User: The target is the protein component of ribonuclease P from Desulfovibrio desulfuricans, and the starting design is an 84-residue minibinder.

Target: MRRYLLPRQLRIRRRVEFTACYERGRRYHTEHFLVFVLPRACPGLRARTGMAVSRKVGKAVVRNRVKRLLREFYRLHREELPVEADIVTVAKKHAGEAALDYARVAAELLPLLRRMARHLPGSSALDGLP

Starting design: SKAEKVVKSFFEYLEEIERSGKEVTPKEVLDEFKRLAKEYGVDVDEELLEAHSDFIGEDMILSPRLLRRFGKNLAEDTLEKYNQ

Backbone model:
């Protein structure tokens, strides 16, 4: 029970880990985002998330708002994330002018999470391998 | 198709960069891809492709390995749009 850390999402922190997602990850795109998903080799680990919101998206206030929306989305849907994967979400330039809110981010990214699950190996500790 | 011609010409450009050892950035590579697309009349999703460049850092010098992967990713995302 105490092993579930509800308040914080695991984060990708190192540049080399972001680069690995770019080089080897599966790519998905939506209207406002480009998303990379890279399966990790270490079974049993929770998904880790990272984000890239460049200065082209807007001023610091705008960029921080987009980052907060993405963090909230991945936090609230952490049980739906593919386990054992690194997920990097890149905001497209026009995301800053789109007046995004949580509902629009979730509408855009939830279908993507379901597509990710179809493309990744075993996402449940209870599923046996064939 | 016109998109496949863009990609073929683009890979010829990448091979020359590798052969010459010229240092290039994601911005320079993406600009050439856009130029080729315009030459062949192919519309590309510029904001999607720019997100690739922004992920890496548009002014960073690309290593040969990252140059090949960056070029492949741009081409794949463009062909996927037009490969129907």
């Amino acid at each position: 029970m105490r092993r579930y850390l509800l308040p914080r999402q695991l984060r990708i922190r190192r540049r080399v880990e972001f680069t690995a997602c770019y080089e080897r990850g599966r790519r998905y795109h939506t209207e406002h985002f480009l998303v990379f998903v890279l399966p990790r080799a270490c079974p049993g680990l929770r998904a880790r998330t990272g984000m890239a919101v460049s200065r082209k998206v807007g001023k610091a206030v705008v960029r921080n708002r987009v980052k907060r929306l993405l963090r909230e989305f991945y936090r609230l849907h952490r049980e739906e994330l593919p386990v054992e994967a690194d997920i990097v979400t890149v905001a497209k330039k026009h995301a800053g002018e789109a007046a995004l809110d949580y509902a629009r981010v979730a509408a855009e990214l939830l279908p993507l999470l379901r597509r990710m699950a179809r493309h990744l190996p075993g996402s449940s500790a209870l599923d046996g391998l064939p | 198709s016109k998109a496949e011609k863009v990609v073929k010409s683009f890979f010829e450009y990448l091979e020359e960069i590798e052969r010459s050892g010229k240092e290039v950035t994601p911005k320079e590579v993406l600009d050439e891809f856009k130029r080729l697309a315009k030459e062949y009349g192919v519309d590309v999703d510029e904001e999607l492709l720019e997100a690739h460049s922004d992920f890496i850092g548009e002014d960073m010098i690309l290593s040969p390995r990252l140059l090949r992967r960056f070029g492949k990713n741009l081409a794949e995302d463009t062909l996927e749009k037009y490969n129907q």

How does the binder sit?

Expert: The structures and binding effects here are all model predictions, so experiments might show otherwise. On binder helix 3, F55 rests against the target's hydrophobic patch of F18, Y22, F36, V88 and V90, while H52 hydrogen-bonds to target Y22. Nearby acidic side chains meet target K56, K93 and H94. Helix 4 runs past target Y22, E23 and R27. This design is the baseline until a mutant improves on it.

User: Is L48K/I56L/D77V predicted to bind more weakly than the baseline, or more strongly?

Expert: More weakly, most likely. Binder K48 keeps leucine's contact with target H29 but loses L34 and K92, and V77 cannot form aspartate's salt bridge to target R27. Binder L56 still touches target Y22. Lost packing and lost charge pairing could both contribute.

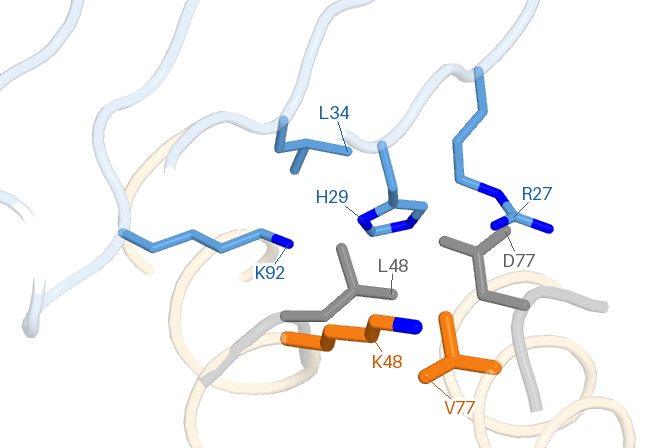
L48K and D77V beside target R27, H29, L34 and K92, with old side chains gray, new ones orange and target residues blue. In every panel, a dashed line is a polar contact in that particular model; some don't hold up in repeat predictions, and the text doesn't count them.

User: Does E58L/N73D weaken or strengthen the modelled association?

Expert: It is predicted to weaken it greatly, and no reliable pose emerges. In the baseline, binder E58 pairs with target K56, and N73 hydrogen-bonds to target R27 and the Y22 backbone. Removing the charge at 58 or the amide donor at 73 may be responsible.

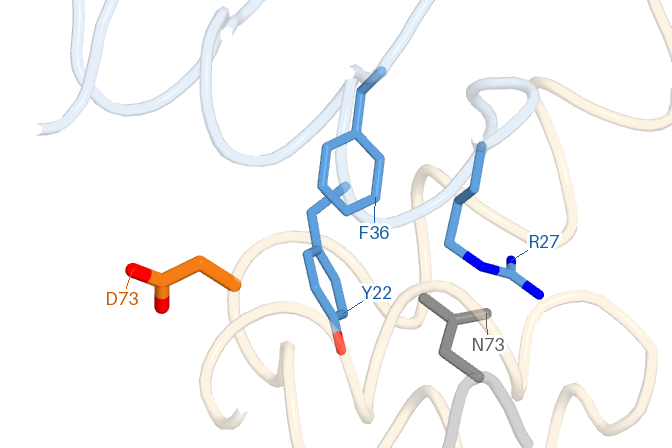
N73D, overlaid on the earlier pose, near target Y22, R27 and F36.

User: Does H52S/F55V bring about stronger computed binding?

Expert: No, predicted binding weakens sharply. Binder S52 loses histidine's hydrogen bond to target Y22 and its contact with L34, while V55 no longer reaches target V88. The smaller side chains probably leave the patch underfilled.

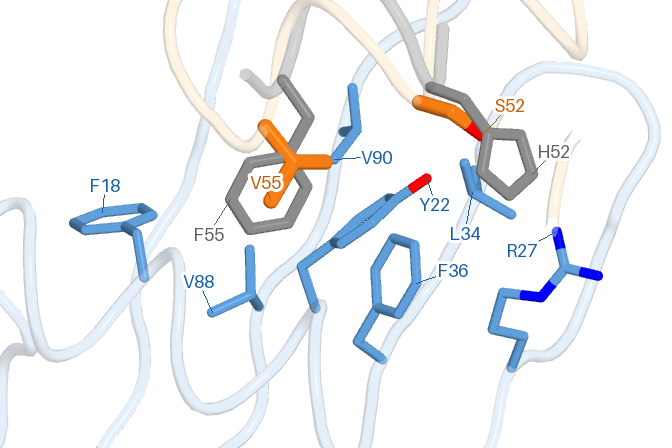
F55V and H52S with target F18, Y22, L34, F36, V88 and V90.

User: Would N73M/E76D/E80Y be expected to bind more weakly or more strongly?

Expert: More weakly, the predictions suggest. Binder M73 reaches target F36 but gives up hydrogen bonds to Y22 and R27, and the shorter D76 loses the salt bridge to target R27. New packing between binder Y80 and target H29 apparently does not compensate.

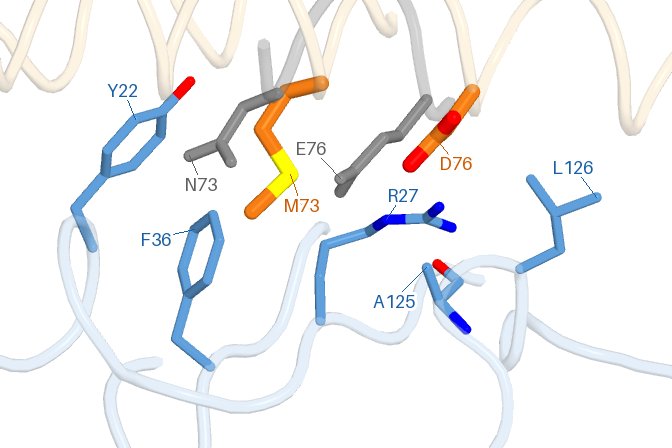
N73M and E76D near target Y22, R27 and F36.

User: Does H52N/R69H weaken or strengthen the predicted association?

Expert: It weakens the modelled association severely. The mutant cannot be placed with confidence, so its contacts are unknown. Binder H52 and R69 both lie against target Y22 in the baseline, and shorter replacements may fit that region poorly.

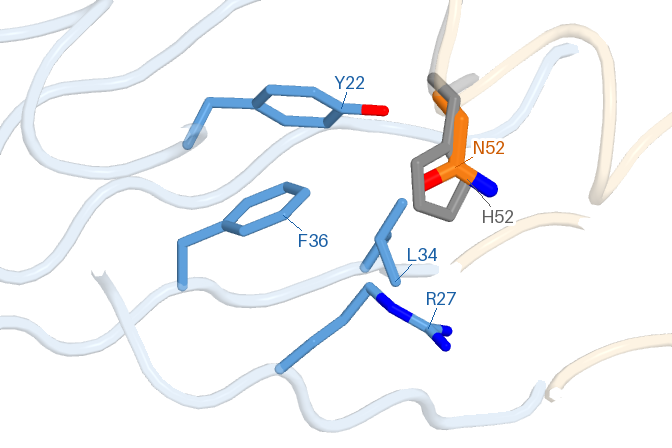
H52N with target Y22, R27, L34 and F36.

User: Does E23K/P26A in the binder bring about stronger modelled binding?

Expert: Yes, stronger binding is predicted, and this becomes the baseline. Neither position, in a loop and helix 2 respectively, touches the target steadily before or after. Elsewhere, binder R69 gains a hydrogen bond to the target's G25 backbone, and N73 shifts its bond from target Y22's backbone to its side chain. Any benefit appears indirect.

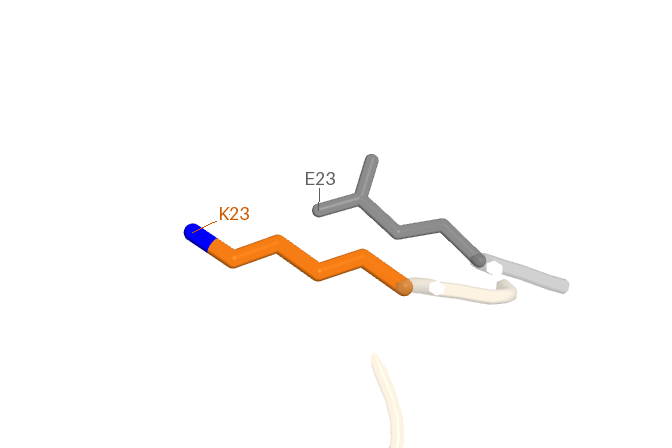
The binder's E23K, with no target residue close enough to draw.

User: Is M60E/E76N predicted to bind more weakly than this baseline, or more strongly?

Expert: More strongly, most likely, so both substitutions carry forward. Binder loop residue M60 merely lies against target R15, whereas glutamate forms a salt bridge with it. Binder N76 gives up the bridge to target R27. The exchange may be favorable, but neither substitution is tested alone.

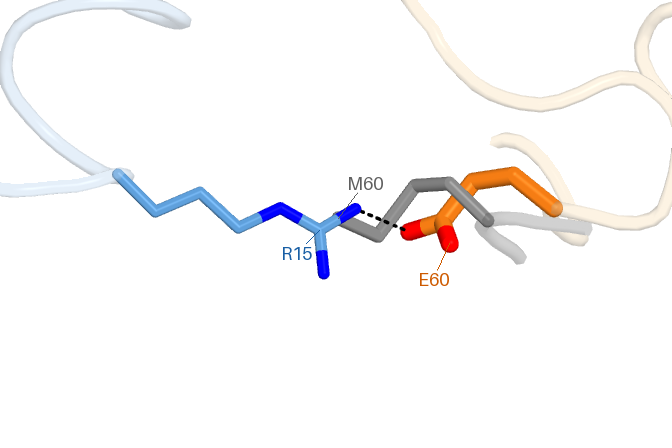
M60E beside target R15.

User: Does S53V/D59K/Y82N weaken or strengthen the computed association?

Expert: It strengthens it in the model, making this the baseline. None of these positions has lasting target contact in either design. Binder H52 gains packing with target F36 and D54 regains a hydrogen bond to target S54, while E50 loses its bridge to target K93. The contacts offer no clear explanation.

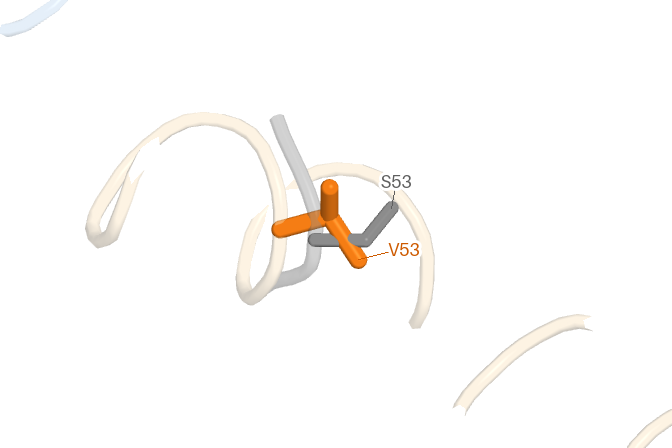
S53V, with no target residue near enough to show.

User: Does A51I/R69P bring about stronger predicted binding?

Expert: No, computed binding is far weaker. Binder I51 meets target V90 and K92 instead of L34. Binder P69 loses arginine's contact with target Y22 and its hydrogen bonds to the E23 and G25 backbone. Proline may also distort helix 4.

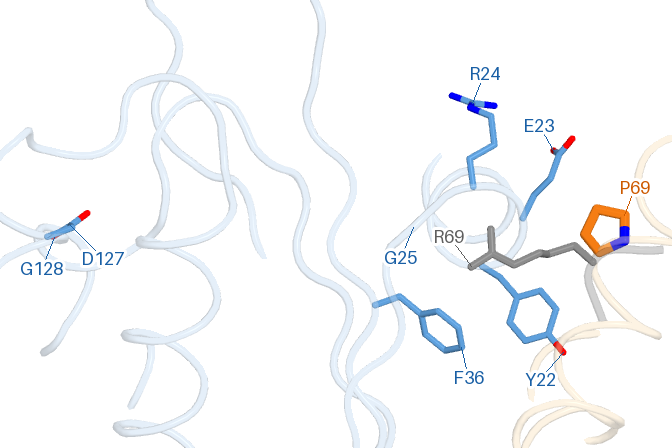
R69P near target Y22, E23, R24 and G25.

User: Would S63T/L66F/N73V be expected to bind more weakly or more strongly?

Expert: Much more weakly, by prediction. Binder T63 makes no steady contact, and F66 touches target Y22 and E23 as leucine does. Binder V73 stays against target R27 but cannot hydrogen-bond to Y22. That loss, or the added bulk at 66, could be costly.

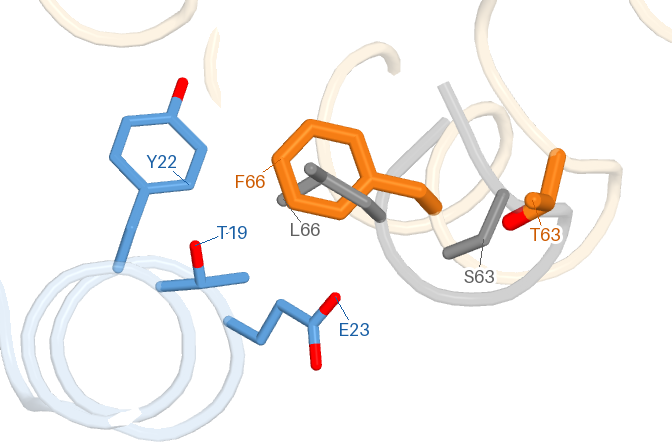
L66F and S63T beside target T19, Y22 and E23.

User: Does R69Y/K72W weaken or strengthen the modelled association?

Expert: It is expected to weaken it greatly. Binder Y69 still touches target E23 but loses Y22 and the backbone hydrogen bonds, while W72 loses lysine's contact with target L129. Aromatic rings seem poor replacements for these long, flexible side chains.

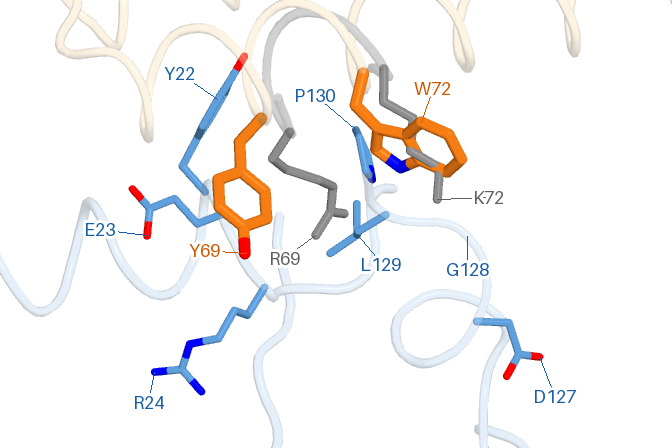
R69Y and K72W with target Y22, E23 and L129.

User: Does F55V/N76E bring about stronger predicted binding?

Expert: No, modelled binding weakens. Binder V55 keeps target Y22 and V90 but loses F18, C21, F36 and V88. Binder E76 restores a salt bridge to target R27, while E60 loses its own to target R15. The missing ring plausibly outweighs the restored charge.

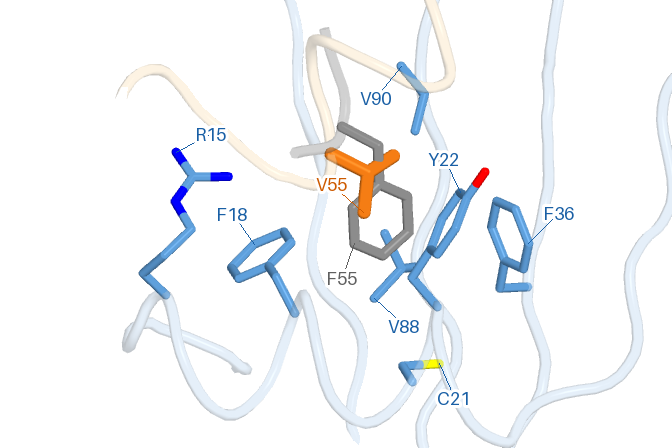
F55V amid target F18, C21, Y22, F36, V88 and V90.

User: Is K8I/H52P/F55A predicted to bind more weakly or more strongly?

Expert: Far more weakly, most likely. Binder position 8, in helix 1, stays off the interface. P52 retains only target L34, and A55 only target Y22 and V90. Much of the central packing disappears, along with histidine's hydrogen bond, and proline may disrupt helix 3.

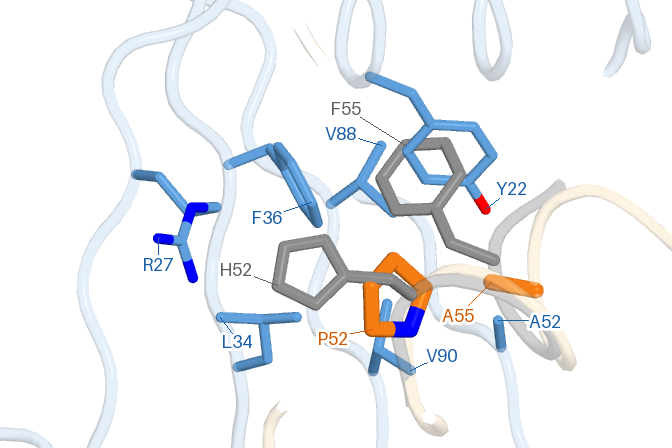
F55A and H52P with target Y22, L34, F36, V88 and V90.

User: Does E47D/I56M weaken or strengthen the computed association?

Expert: It weakens the predicted association substantially, and the pose shifts. Binder D47 pairs with target K92 instead of hydrogen-bonding to H94. M56 leaves target Y22, and its backbone bonds to target R15. Even conservative changes in length or branching can apparently unseat helix 3.

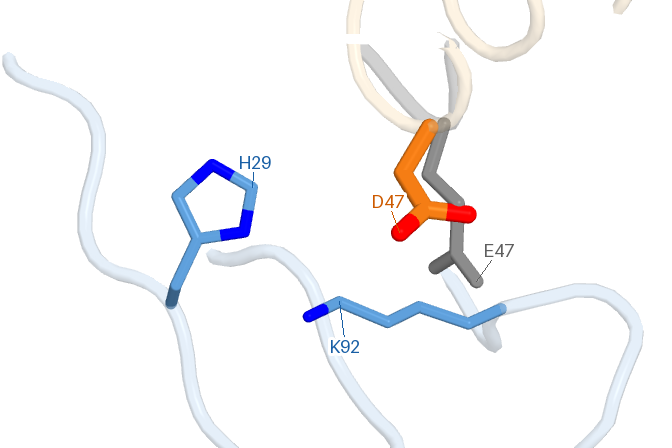
E47D near target H29 and K92, with the old binder overlaid on the new pose.

User: Does D54R/R65L bring about stronger modelled binding?

Expert: No, much weaker binding is expected. Binder D54 pairs with target K56 and hydrogen-bonds to S54. Arginine loses both bonds and puts positive charge beside that lysine, so repulsion is a likely contributor. Binder L65 preserves the contact with target E23.

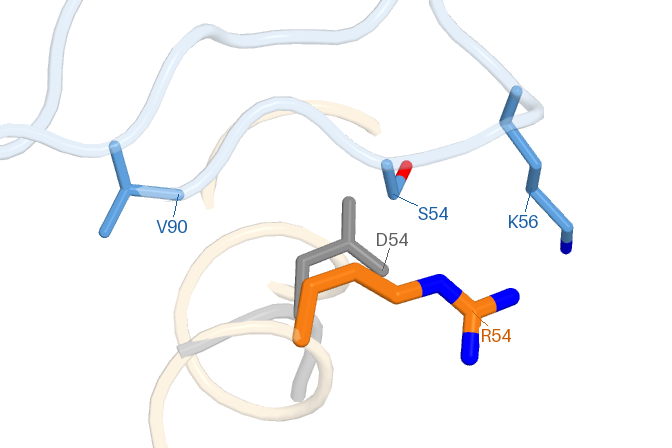
D54R beside target S54, K56 and V90.

User: Would E47T/H52E be expected to bind more weakly or more strongly?

Expert: More weakly, according to the model. Binder T47 touches target H94 without glutamate's hydrogen bonds. Binder E52 keeps the bond to target Y22 and adds a salt bridge to R27, but loses F36. The new charge pair seems insufficient to cover the losses.

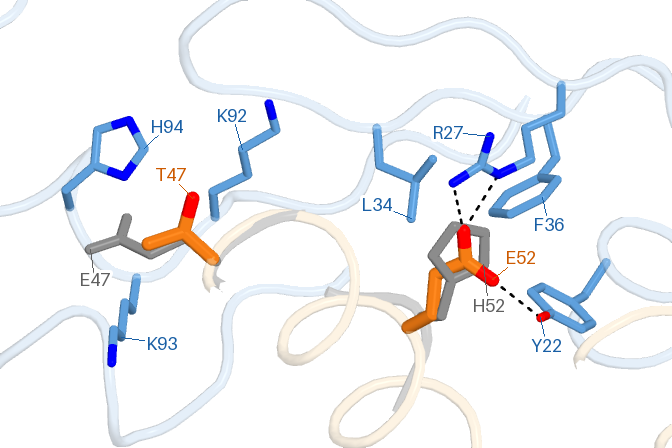
H52E and E47T with target Y22, R27, F36, K93 and H94.

User: Does E60N/K72H weaken or strengthen the modelled association?

Expert: Neither: predicted binding is about the same, and the baseline stays. Binder N60 loses the salt bridge to target R15, and H72 the contact with target L129. Both interactions therefore look dispensable here, which cautions against crediting the earlier M60E/E76N gain to that bridge alone.

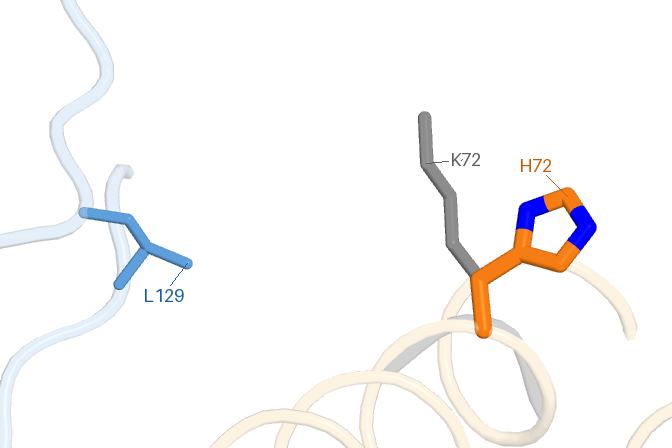
K72H beside target L129.

User: Does I56V/N73M bring about stronger predicted binding?

Expert: No, computed binding weakens. Binder V56 loses contact with target Y22, and M73 lies against target E23 instead of engaging Y22 and R27. The binder also moves, and its E47 loses the hydrogen bonds to target H94. The contacts around the tyrosine may help hold the pose.

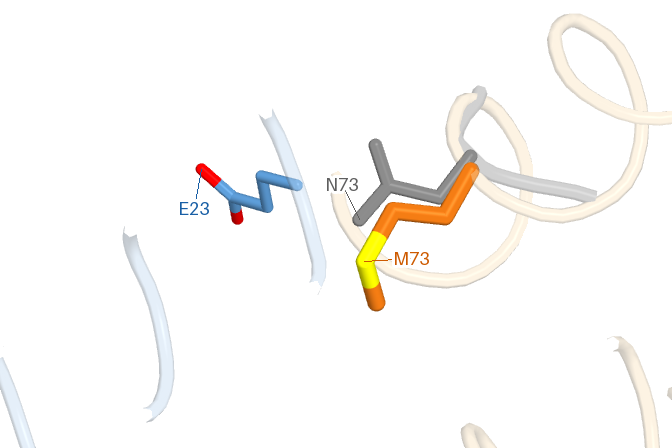
N73M near target E23, with the old binder superimposed on the new pose.

User: Which design comes out best overall?

Expert: The one carrying E23K/P26A, M60E/E76N and S53V/D59K/Y82N. It is predicted to bind far better than the start, with a confidently modelled interface.

Final design: SKAEKVVKSFFEYLEEIERSGKKVTAKEVLDEFKRLAKEYGVDVDEELLEAHVDFIGEKEILSPRLLRRFGKNLANDTLEKNNQ

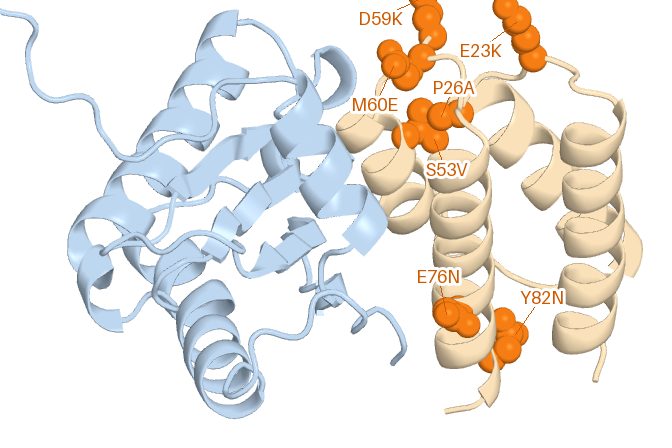
The final complex, with the target pale blue, the binder pale orange and side chains that differ from the start as orange spheres.

User: What does this target want from a binder?

Expert: The predictions favor a large aromatic at binder position 55 to cover the hydrophobic patch, with H52, I56 and N73 supplying packing and hydrogen bonds around target Y22. They favor arginine at binder 69 to reach the target's E23 and G25 backbone. Acidic side chains suit the edges: binder E47 at target H94, D54 and E58 at target K56, and D77 at target R27. Because the substitutions come in groups, these individual roles are inferences.

The predicted gains come from peripheral or noncontacting positions, with the central residues retained. The predictions argue against shrinking binder F55, putting proline in the contacting helices, placing positive charge beside target K56, or trading the hydrogen bonds of binder R69 and N73 for hydrophobic bulk.